Designing a minibinder for low molecular weight phosphotyrosine protein phosphatase

The target is vertebrate low molecular weight phosphotyrosine protein phosphatase: MKRRVLFVCFGNTCRSPMAEAIFKKLVAERGISDQWDADSAGTSNFALGCQPDNRALGCLARHGLSSNHRGRQITKSDFMEFDYIFCMDTRNLSLLEQFSKDFVNAKAHPLLLGSLDPHEELIISDPFNGGSREYERAYEQCLRCIQAFLSTHS

The starting binder is: QDENDKAFEKFRKEKKKEFKEDVKKNPKEKSQEKLFRIIRSAAEKFSDEQVNKLGTLMRAMLEAAQ

Backbone model:
């Protein structure tokens, strides 16, 4: 029986595909891939079917990771099927709360991924208009949060 | 609301024209990044429904240019 985690950002091109790739690496390294599934999605539809942004893929590659994810938008079914839904910033959270406000038997409630950060950096900002440093910061924030999550759920 | 809808239609028409020329001129990767920038700009001004309509239009234009 697998527990399922969904990572969500605005476009599903930068932050959430990176978080998904990090999660998959960490569960594999811990030998618990048979206990966990992960996916990612966006609050918007513009990147449907697209690979992640090349700079996000570049960031992952510098850390020995890759992604074959194709962009998609979050659905009502995701709230019924995923055990955890983590998003990146307060705009993501506001949209997800609005989208799910009338879901009666949702399995998951949206939370900020950064709420798990031992460094208390709550917001994982959109790196799209930044450079490689902003992508690396987002990567490091996701890594810390996912490490913390697995330490308390394994 | 009528004023926001008129502003959105003006924005949509301008970006559609601009993006049509962009997809002719540039490889898919560059046009995709342009699409992402336009959508993020739209999200600063317009509702989620309007942004999703624009996203649907521009994805279709990018795919058709293939």
């Amino acid at each position: 029986m697998k527990r399922r985690v969904l990572f969500v950002c605005f476009g599903n091109t930068c932050r959430s595909p990176m978080a998904e790739a990090i999660f998959k690496k960490l569960v594999a390294e811990r030998g618990i891939s048979d206990q966990w599934d992960a996916d990612s999605a966006g609050t918007s539809n513009f990147a449907l079917g697209c690979q992640p942004d090349n700079r996000a893929l570049g960031c992952l590659a510098r850390h020995g990771l890759s992604s074959n994810h194709r962009g998609r938008q979050i659905t009502k079914s995701d709230f019924m099927e995923f055990d955890y839904i983590f998003c990146m910033d307060t705009r993501n959270l506001s949209l997800l709360e609005q989208f799910s406000k009338d879901f009666v038997n949702a399995k998951a409630h949206p939370l900020l991924l950064g709420s798990l950060d031992p460094h208390e950096e709550l917001i994982i900002s959109d790196p799209f208009n930044g450079g490689s440093r902003e992508y690396e910061r987002a990567y490091e924030q996701c890594l810390r949060c996912i490490q913390a999550f697995l330490s308390t759920h394994s | 609301q009528d004023e926001n809808d008129k502003a959105f239609e003006k924005f949509r028409k301008e970006k559609k024209k601009e993006f049509k020329e962009d997809v002719k001129k540039n490889p898919k990767e560059k046009s995709q990044e342009k699409l992402f920038r336009i959508i993020r700009s739209a999200a600063e001004k317009f509702s989620d429904e309007q942004v999703n309509k624009l996203g649907t239009l521009m994805r279709a234009m990018l795919e058709a240019a293939q």

All structures and binding outcomes here are computed predictions, with none measured in an experiment.

What happens if the starting binder receives the replacement Arg40Tyr? Arg40, in helix 2, lies against the target's Phe10 and Phe128 and forms a salt bridge with its Asp126.

Predicted affinity is higher, and this variant becomes the parent, the design on which new replacements are made and judged. Tyr40 keeps those partners, now hydrogen bonding to Asp126, and also reaches target Phe46. A ring with a polar tip probably suits this aromatic patch and its neighboring carboxylate. Binder Val51 also comes into contact with target Phe10.

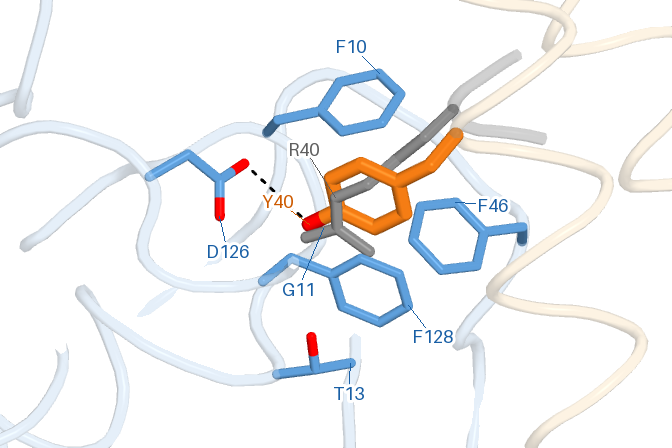
Arg40Tyr, with the old side chain in gray, the new one in orange, and target residues including Phe10, Phe46, Asp126 and Phe128 in blue. The close-ups each come from a single predicted structure, whose polar contacts are dashed; the text goes by what most predictions agree on, which may be fewer bonds.

Met58, in the binder's helix 3, has no lasting contact with the target. How does Met58Leu fare?

It scores far below the parent and is dropped. The calculation cannot place the variant on the target with confidence. Branched leucine might disturb the binder's own packing, but the contacts offer no explanation.

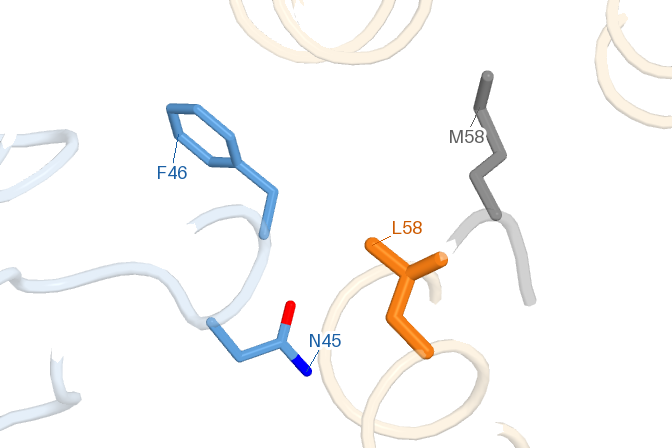
Met58Leu, superimposed on the parent's pose, near target Asn45 and Phe46.

What do Gln1Arg, Phe36His and Ser41Lys do together? Phe36, in helix 2, touches target Thr13, Phe46, Ala47, Cys50 and Phe128, while the binder's terminal Gln1 and its helix 2 residue Ser41 have no regular partner.

The calculation favors the combination, and all three enter the parent. Arg1 and Lys41 do not engage the target, and His36 retains only target Phe46 and Phe128. A smaller, more polar ring may fit better here, although this round alone cannot assign the credit.

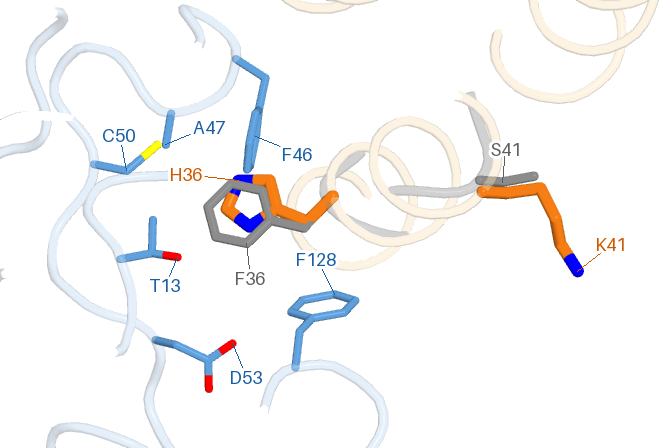
Phe36His and Ser41Lys with target Thr13, Phe46, Ala47, Cys50, Asp53 and Phe128.

The binder's His36 now rests against target Phe46 and Phe128. What follows from reverting it alone, with His36Phe?

Predicted affinity is lower, so histidine stays. Phenylalanine recovers target Thr13, Ala47 and Cys50, which shows that touching more residues need not help. With Arg1 and Lys41 held constant, the preference belongs to histidine, perhaps because it avoids crowding the target's loops.

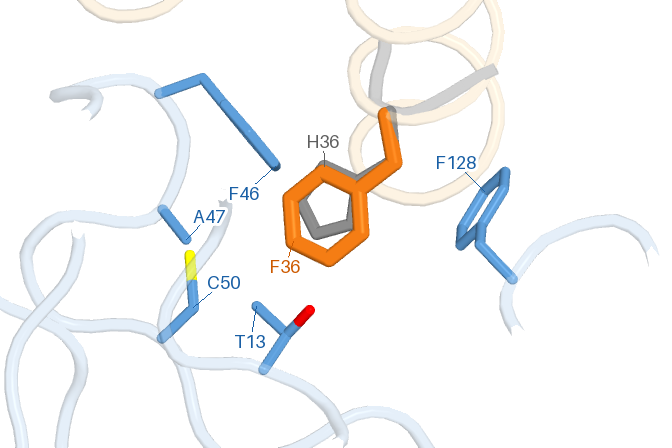
His36Phe among target Thr13, Phe46, Ala47, Cys50 and Phe128.

How does the binder respond to Ala7Glu in helix 1, with Arg37Gln and Lys45Leu in helix 2? Of the old residues, only Arg37 consistently meets the target, at Phe128.

The set is disfavored by the calculation and is not kept. Gln37 only grazes that ring, and Glu7 and Leu45 find no partner. Losing the long, cationic arginine beside an aromatic face is a plausible cost, but the other replacements may contribute.

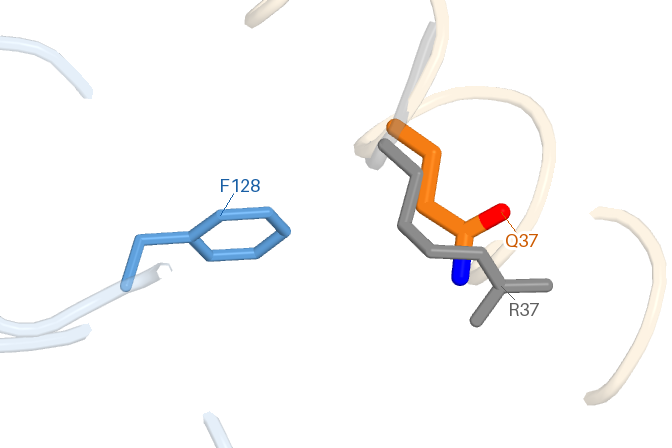
Arg37Gln beside target Phe128.

Val51, in helix 3, leans on target Phe10. What is the effect of enlarging it with Val51Ile?

Predicted affinity is much lower, and the parent keeps valine. Ile51 touches the same ring, so the contacts do not account for the drop.

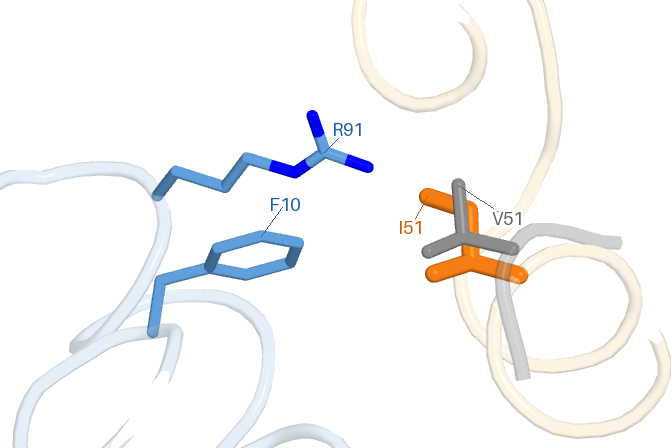
Val51Ile near target Phe10 and Arg91.

What comes of pairing Glu44Lys with Asn52Met? Glu44, in helix 2, just brushes target Asn129. Asn52, in helix 3, nestles against target Asn45, with hydrogen bonds involving the backbone of each residue.

The pair scores far below the parent and is discarded. Lys44 remains marginal, while Met52 touches target Ser44, Asn45 and Gln73 without hydrogen bonding. Exchanging an amide for a greasy chain on this polar loop is the likelier cause, though the charge reversal is not tested separately.

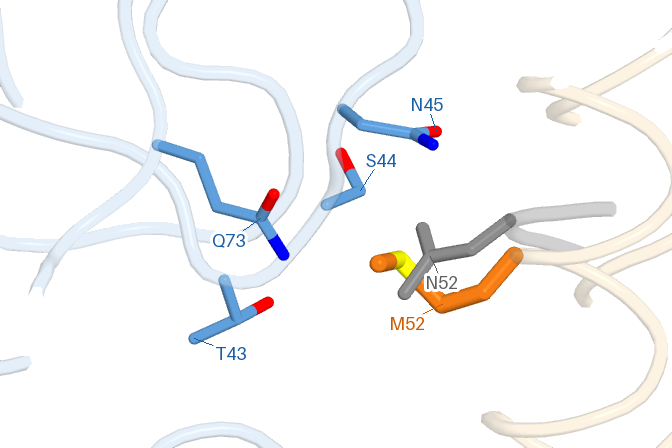
Asn52Met with target Thr43, Ser44, Asn45 and Gln73.

Where does a variant with Arg37Gln, Asp48Met and Gly55Ala stand? Binder Arg37 contacts target Phe128. In helix 3, Asp48 forms a salt bridge with target Arg91 and touches Leu95, and Gly55 skims target Asn45 and Phe46.

It is strongly disfavored by the calculation, leaving the parent in place. Gln37 still meets target Phe128, Met48 lies against target Phe10, Ser44 and Leu95, and Ala55 against target Phe46. The salt bridge is gone, and binder Asn52 trades its backbone hydrogen bond to target Asn45 for a bond to Ser44. The added nonpolar contact seems a poor substitute for these polar links, but no single replacement can be blamed.

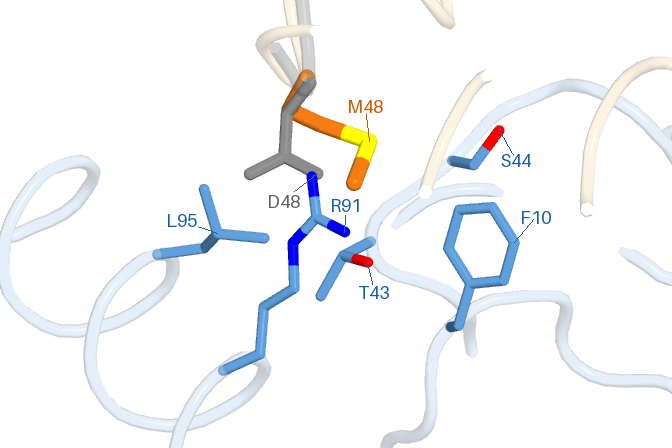
Asp48Met with target Phe10, Thr43, Ser44, Arg91 and Leu95.

Does the charge reversal Glu49Lys matter? Glu49 sits in helix 3 without a persistent target partner.

Predicted affinity is about the same, and the replacement is not adopted. Lys49 has no partner either, suggesting that charge at this position matters little.

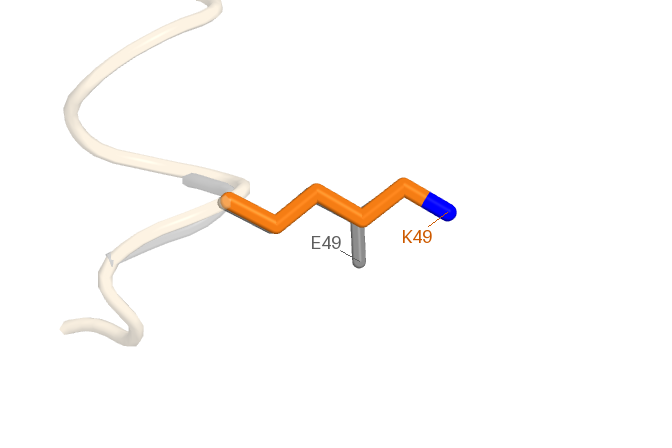
Glu49Lys, with no target residue near enough to show.

Ile39, in helix 2, touches both Phe10 and Phe46 of the target, and the binder's loop residue Ser47 lightly brushes target Arg91. What do Ile39Met and Ser47Gln bring?

They bring a much lower predicted affinity, and neither is retained. Gln47 remains peripheral, but Met39 keeps only target Phe46. Binder Leu35 also loses that ring, and binder Asn52 loses its close fit against target Asn45 and its hydrogen bond to that residue's backbone. Branched isoleucine may brace this region better than flexible methionine, although Gln47 could share responsibility.

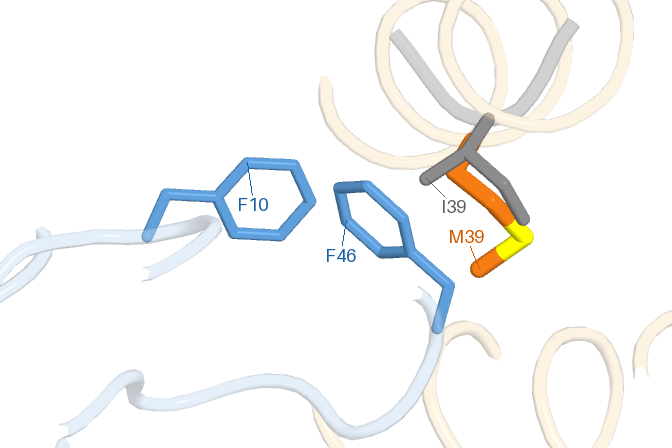
Ile39Met beside target Phe10 and Phe46.

What if Val51Ile is combined with Leu57Glu? Both lie in helix 3, where Val51 contacts target Phe10 and Leu57 has no stable contact across the interface.

This pair scores above the parent and takes its place. Ile51 still touches target Phe10, and Glu57 does not engage the target. Since Val51Ile alone scores far below the same parent, Glu57 makes the difference when isoleucine is present, though its effect alone is unknown. It may alter the binder's charge or the seating of helix 3, but the contacts leave the reversal unexplained.

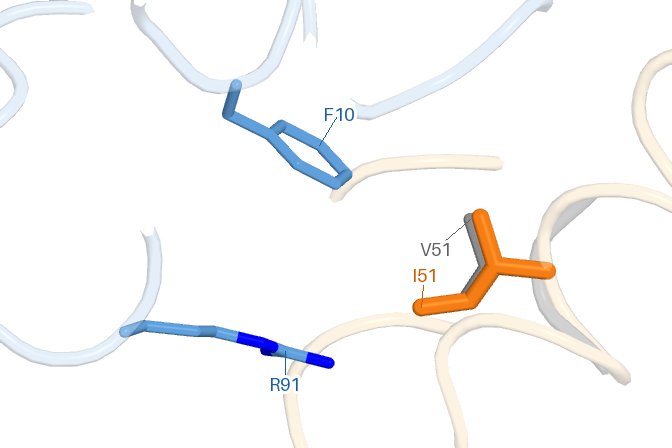
Val51Ile, made here alongside Leu57Glu, with target Phe10 and Arg91.

How does Lys45Leu do by itself? This helix 2 lysine makes no sustained contact with the target.

The variant scores roughly level with the parent, which keeps lysine. Leu45 is equally uninvolved. This hints that it was not the cause of the earlier loss with Ala7Glu and Arg37Gln, although the parent has since changed.

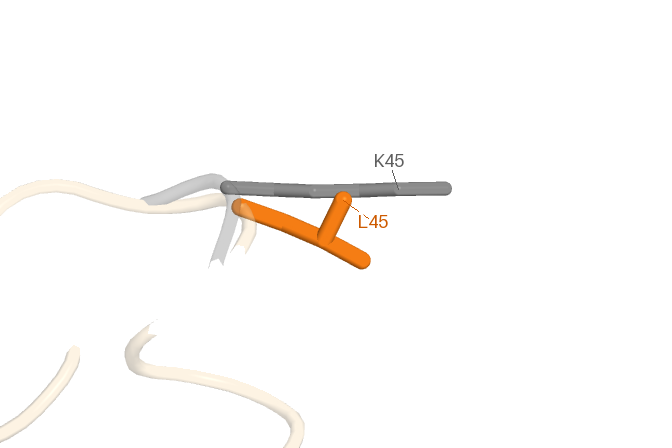
Lys45Leu, with no target residue in drawing range.

Binder Tyr40 lies among target Phe10, Phe46, Asp126 and Phe128 and hydrogen bonds to the aspartate. What does Tyr40Ala do?

Predicted affinity is far lower, so tyrosine remains. No reliable bound arrangement emerges for the variant. A methyl group can supply neither the aromatic surface nor the hydrogen bond, which supports reading Tyr40 as an anchor.

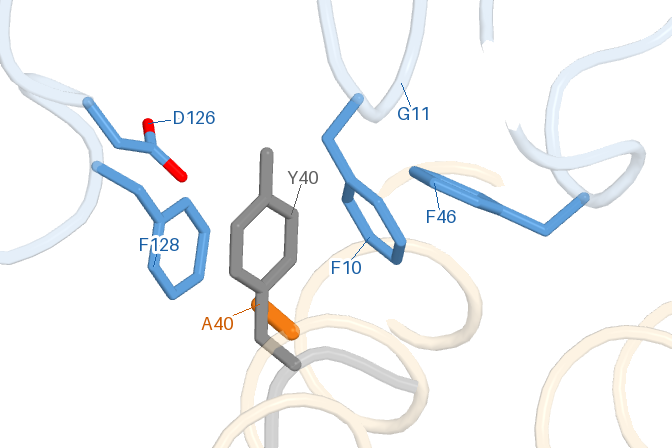
Tyr40Ala with target Phe10, Gly11, Phe46, Asp126 and Phe128.

What is the result of Lys34Leu, at a helix 2 position that has no regular target partner?

The calculation shows no real preference, and the parent is unchanged. Leu34 also stays out of the interface, so its hydrophobic surface presumably has nothing on the target to cover.

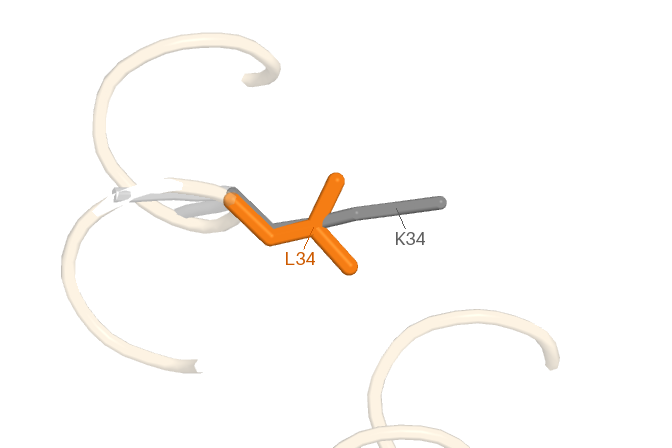
Lys34Leu, with no target residue close enough to appear.

How do Arg1Tyr, Asn4Arg and His36Phe fare as a group? The binder's terminal Arg1 and its helix 1 residue Asn4 lack steady partners, while His36 meets target Phe46 and Phe128.

The group scores far below the parent and is set aside. Tyr1 and Arg4 gain no contacts, and Phe36 again spreads onto target Thr13, Ala47 and Cys50. The direction agrees with the lone reversion, but the larger loss may involve the other replacements or the newer parent.

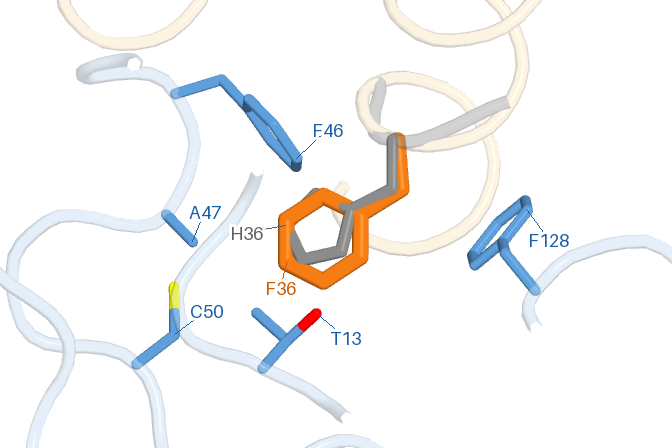
His36Phe against target Thr13, Phe46, Ala47, Cys50 and Phe128.

What happens with Tyr40Asn, Asp48Ser and Ile51Glu? Binder Tyr40 joins the target's three interface phenylalanines and Asp126, Asp48 engages target Arg91 and Leu95, and Ile51 rests on target Phe10.

The calculation strongly disfavors the variant, and it is dropped. Asn40 and Glu51 both touch target Phe10 and hydrogen bond to target Arg91 and Ser44, respectively. Ser48 loses the salt bridge and scarcely reaches target Leu95. Elsewhere, binder His36 gains target Phe10 and binder Asn52 bonds to target Gln73, but the binder's Gln32, Leu35 and Phe46 lose their respective links to target Cys50, Phe46 and Arg91. New hydrogen bonds apparently cannot repay the combined loss of the tyrosine ring, the salt bridge and nonpolar cover.

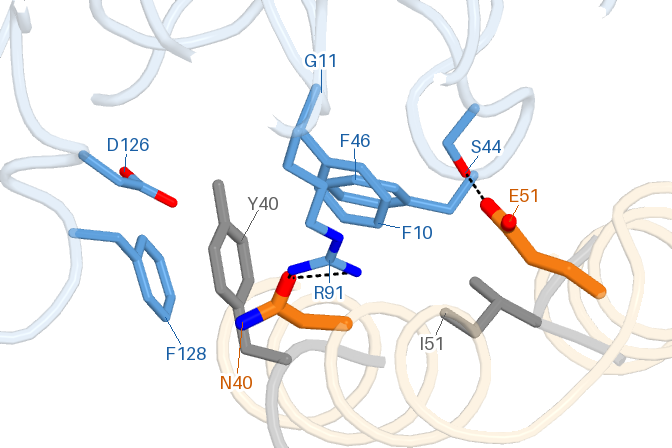
Tyr40Asn and Ile51Glu with target residues including Phe10, Ser44, Phe46, Arg91, Asp126 and Phe128.

In helix 2, Glu29 has no lasting target contact, and His36 adjoins target Phe46 and Phe128. How does Glu29Ala with His36Phe compare with the parent?

Predicted affinity is much lower, and neither replacement is carried forward. Ala29 has no partner, while Phe36 adds target Thr13, Ala47 and Cys50 as before. The backbones of binder Ala43 and binder Phe46 lose their hydrogen bonds to target Arg91. The larger ring may shift how the binder sits, though this round does not separate the replacements.

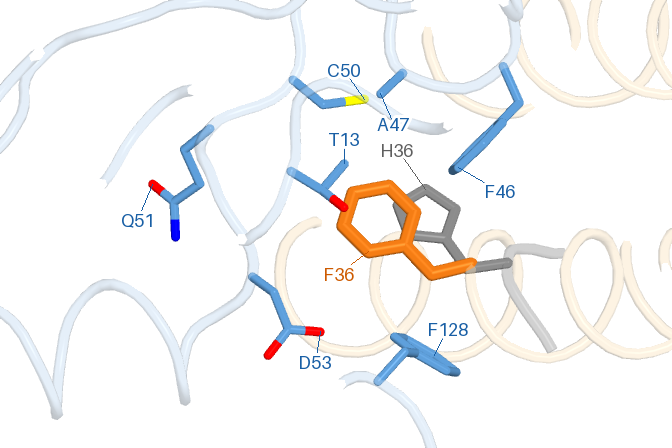
His36Phe with target Thr13, Phe46, Ala47, Cys50, Gln51, Asp53 and Phe128.

What is the effect of Arg12Ala and Val23Ala in helix 1, together with Glu29Ala in helix 2? None of the old side chains regularly touches the target.

Predicted affinity is essentially unchanged, and the parent stands. The alanines form no contacts, and binder Gln32 parts from target Cys50 at little apparent cost. That Glu29Ala is tolerated here points toward His36Phe as the main liability in the preceding round.

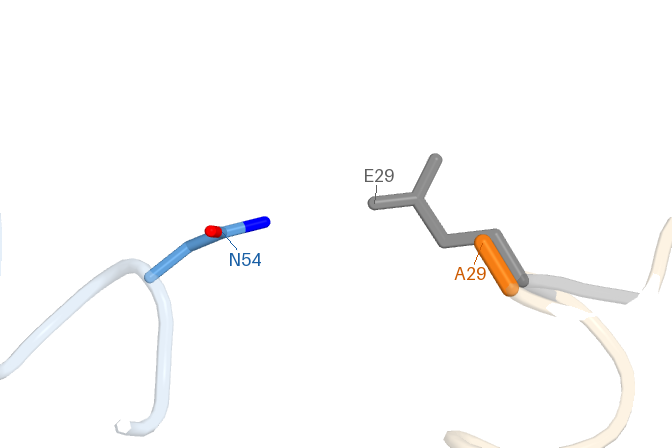
Glu29Ala near target Asn54.

The best design overall carries Gln1Arg, Phe36His, Arg40Tyr, Ser41Lys, Val51Ile and Leu57Glu. Its predicted affinity is far higher than that of the starting binder, and its interface is modelled with confidence.

Its sequence is: RDENDKAFEKFRKEKKKEFKEDVKKNPKEKSQEKLHRIIYKAAEKFSDEQINKLGTEMRAMLEAAQ

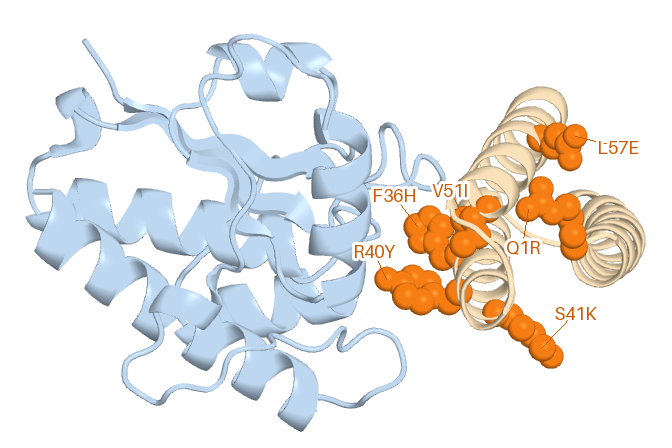
The final complex, with the target in pale blue, the binder in pale orange, and side chains that differ from the start as orange spheres.

The predictions favor a binder that covers the target's Phe10, Phe46 and Phe128 while satisfying the polar groups around them. On helix 2, the clearest preferences are tyrosine at 40, which meets these rings and hydrogen bonds to target Asp126, and histidine over phenylalanine at 36. Branched, nonpolar Ile39 and long, cationic Arg37 also appear useful, though they are changed only alongside other residues.

On helix 3, with the same caution, the predictions favor an acid at 48 facing target Arg91 and an amide at 52 facing target Asn45, to which binder Thr56 and Arg59 also hydrogen bond. Position 51 offers a nonpolar side chain to target Phe10, but isoleucine is favored there only with Glu57. The calculations argue against shrinking Tyr40, exchanging the polar links for hydrophobic bulk, or replacing Met58 with leucine, even though Met58 lies outside the interface. The replacements at binder positions 34, 45 and 49, and the joint alanines at 12, 23 and 29, leave predicted affinity about where it was.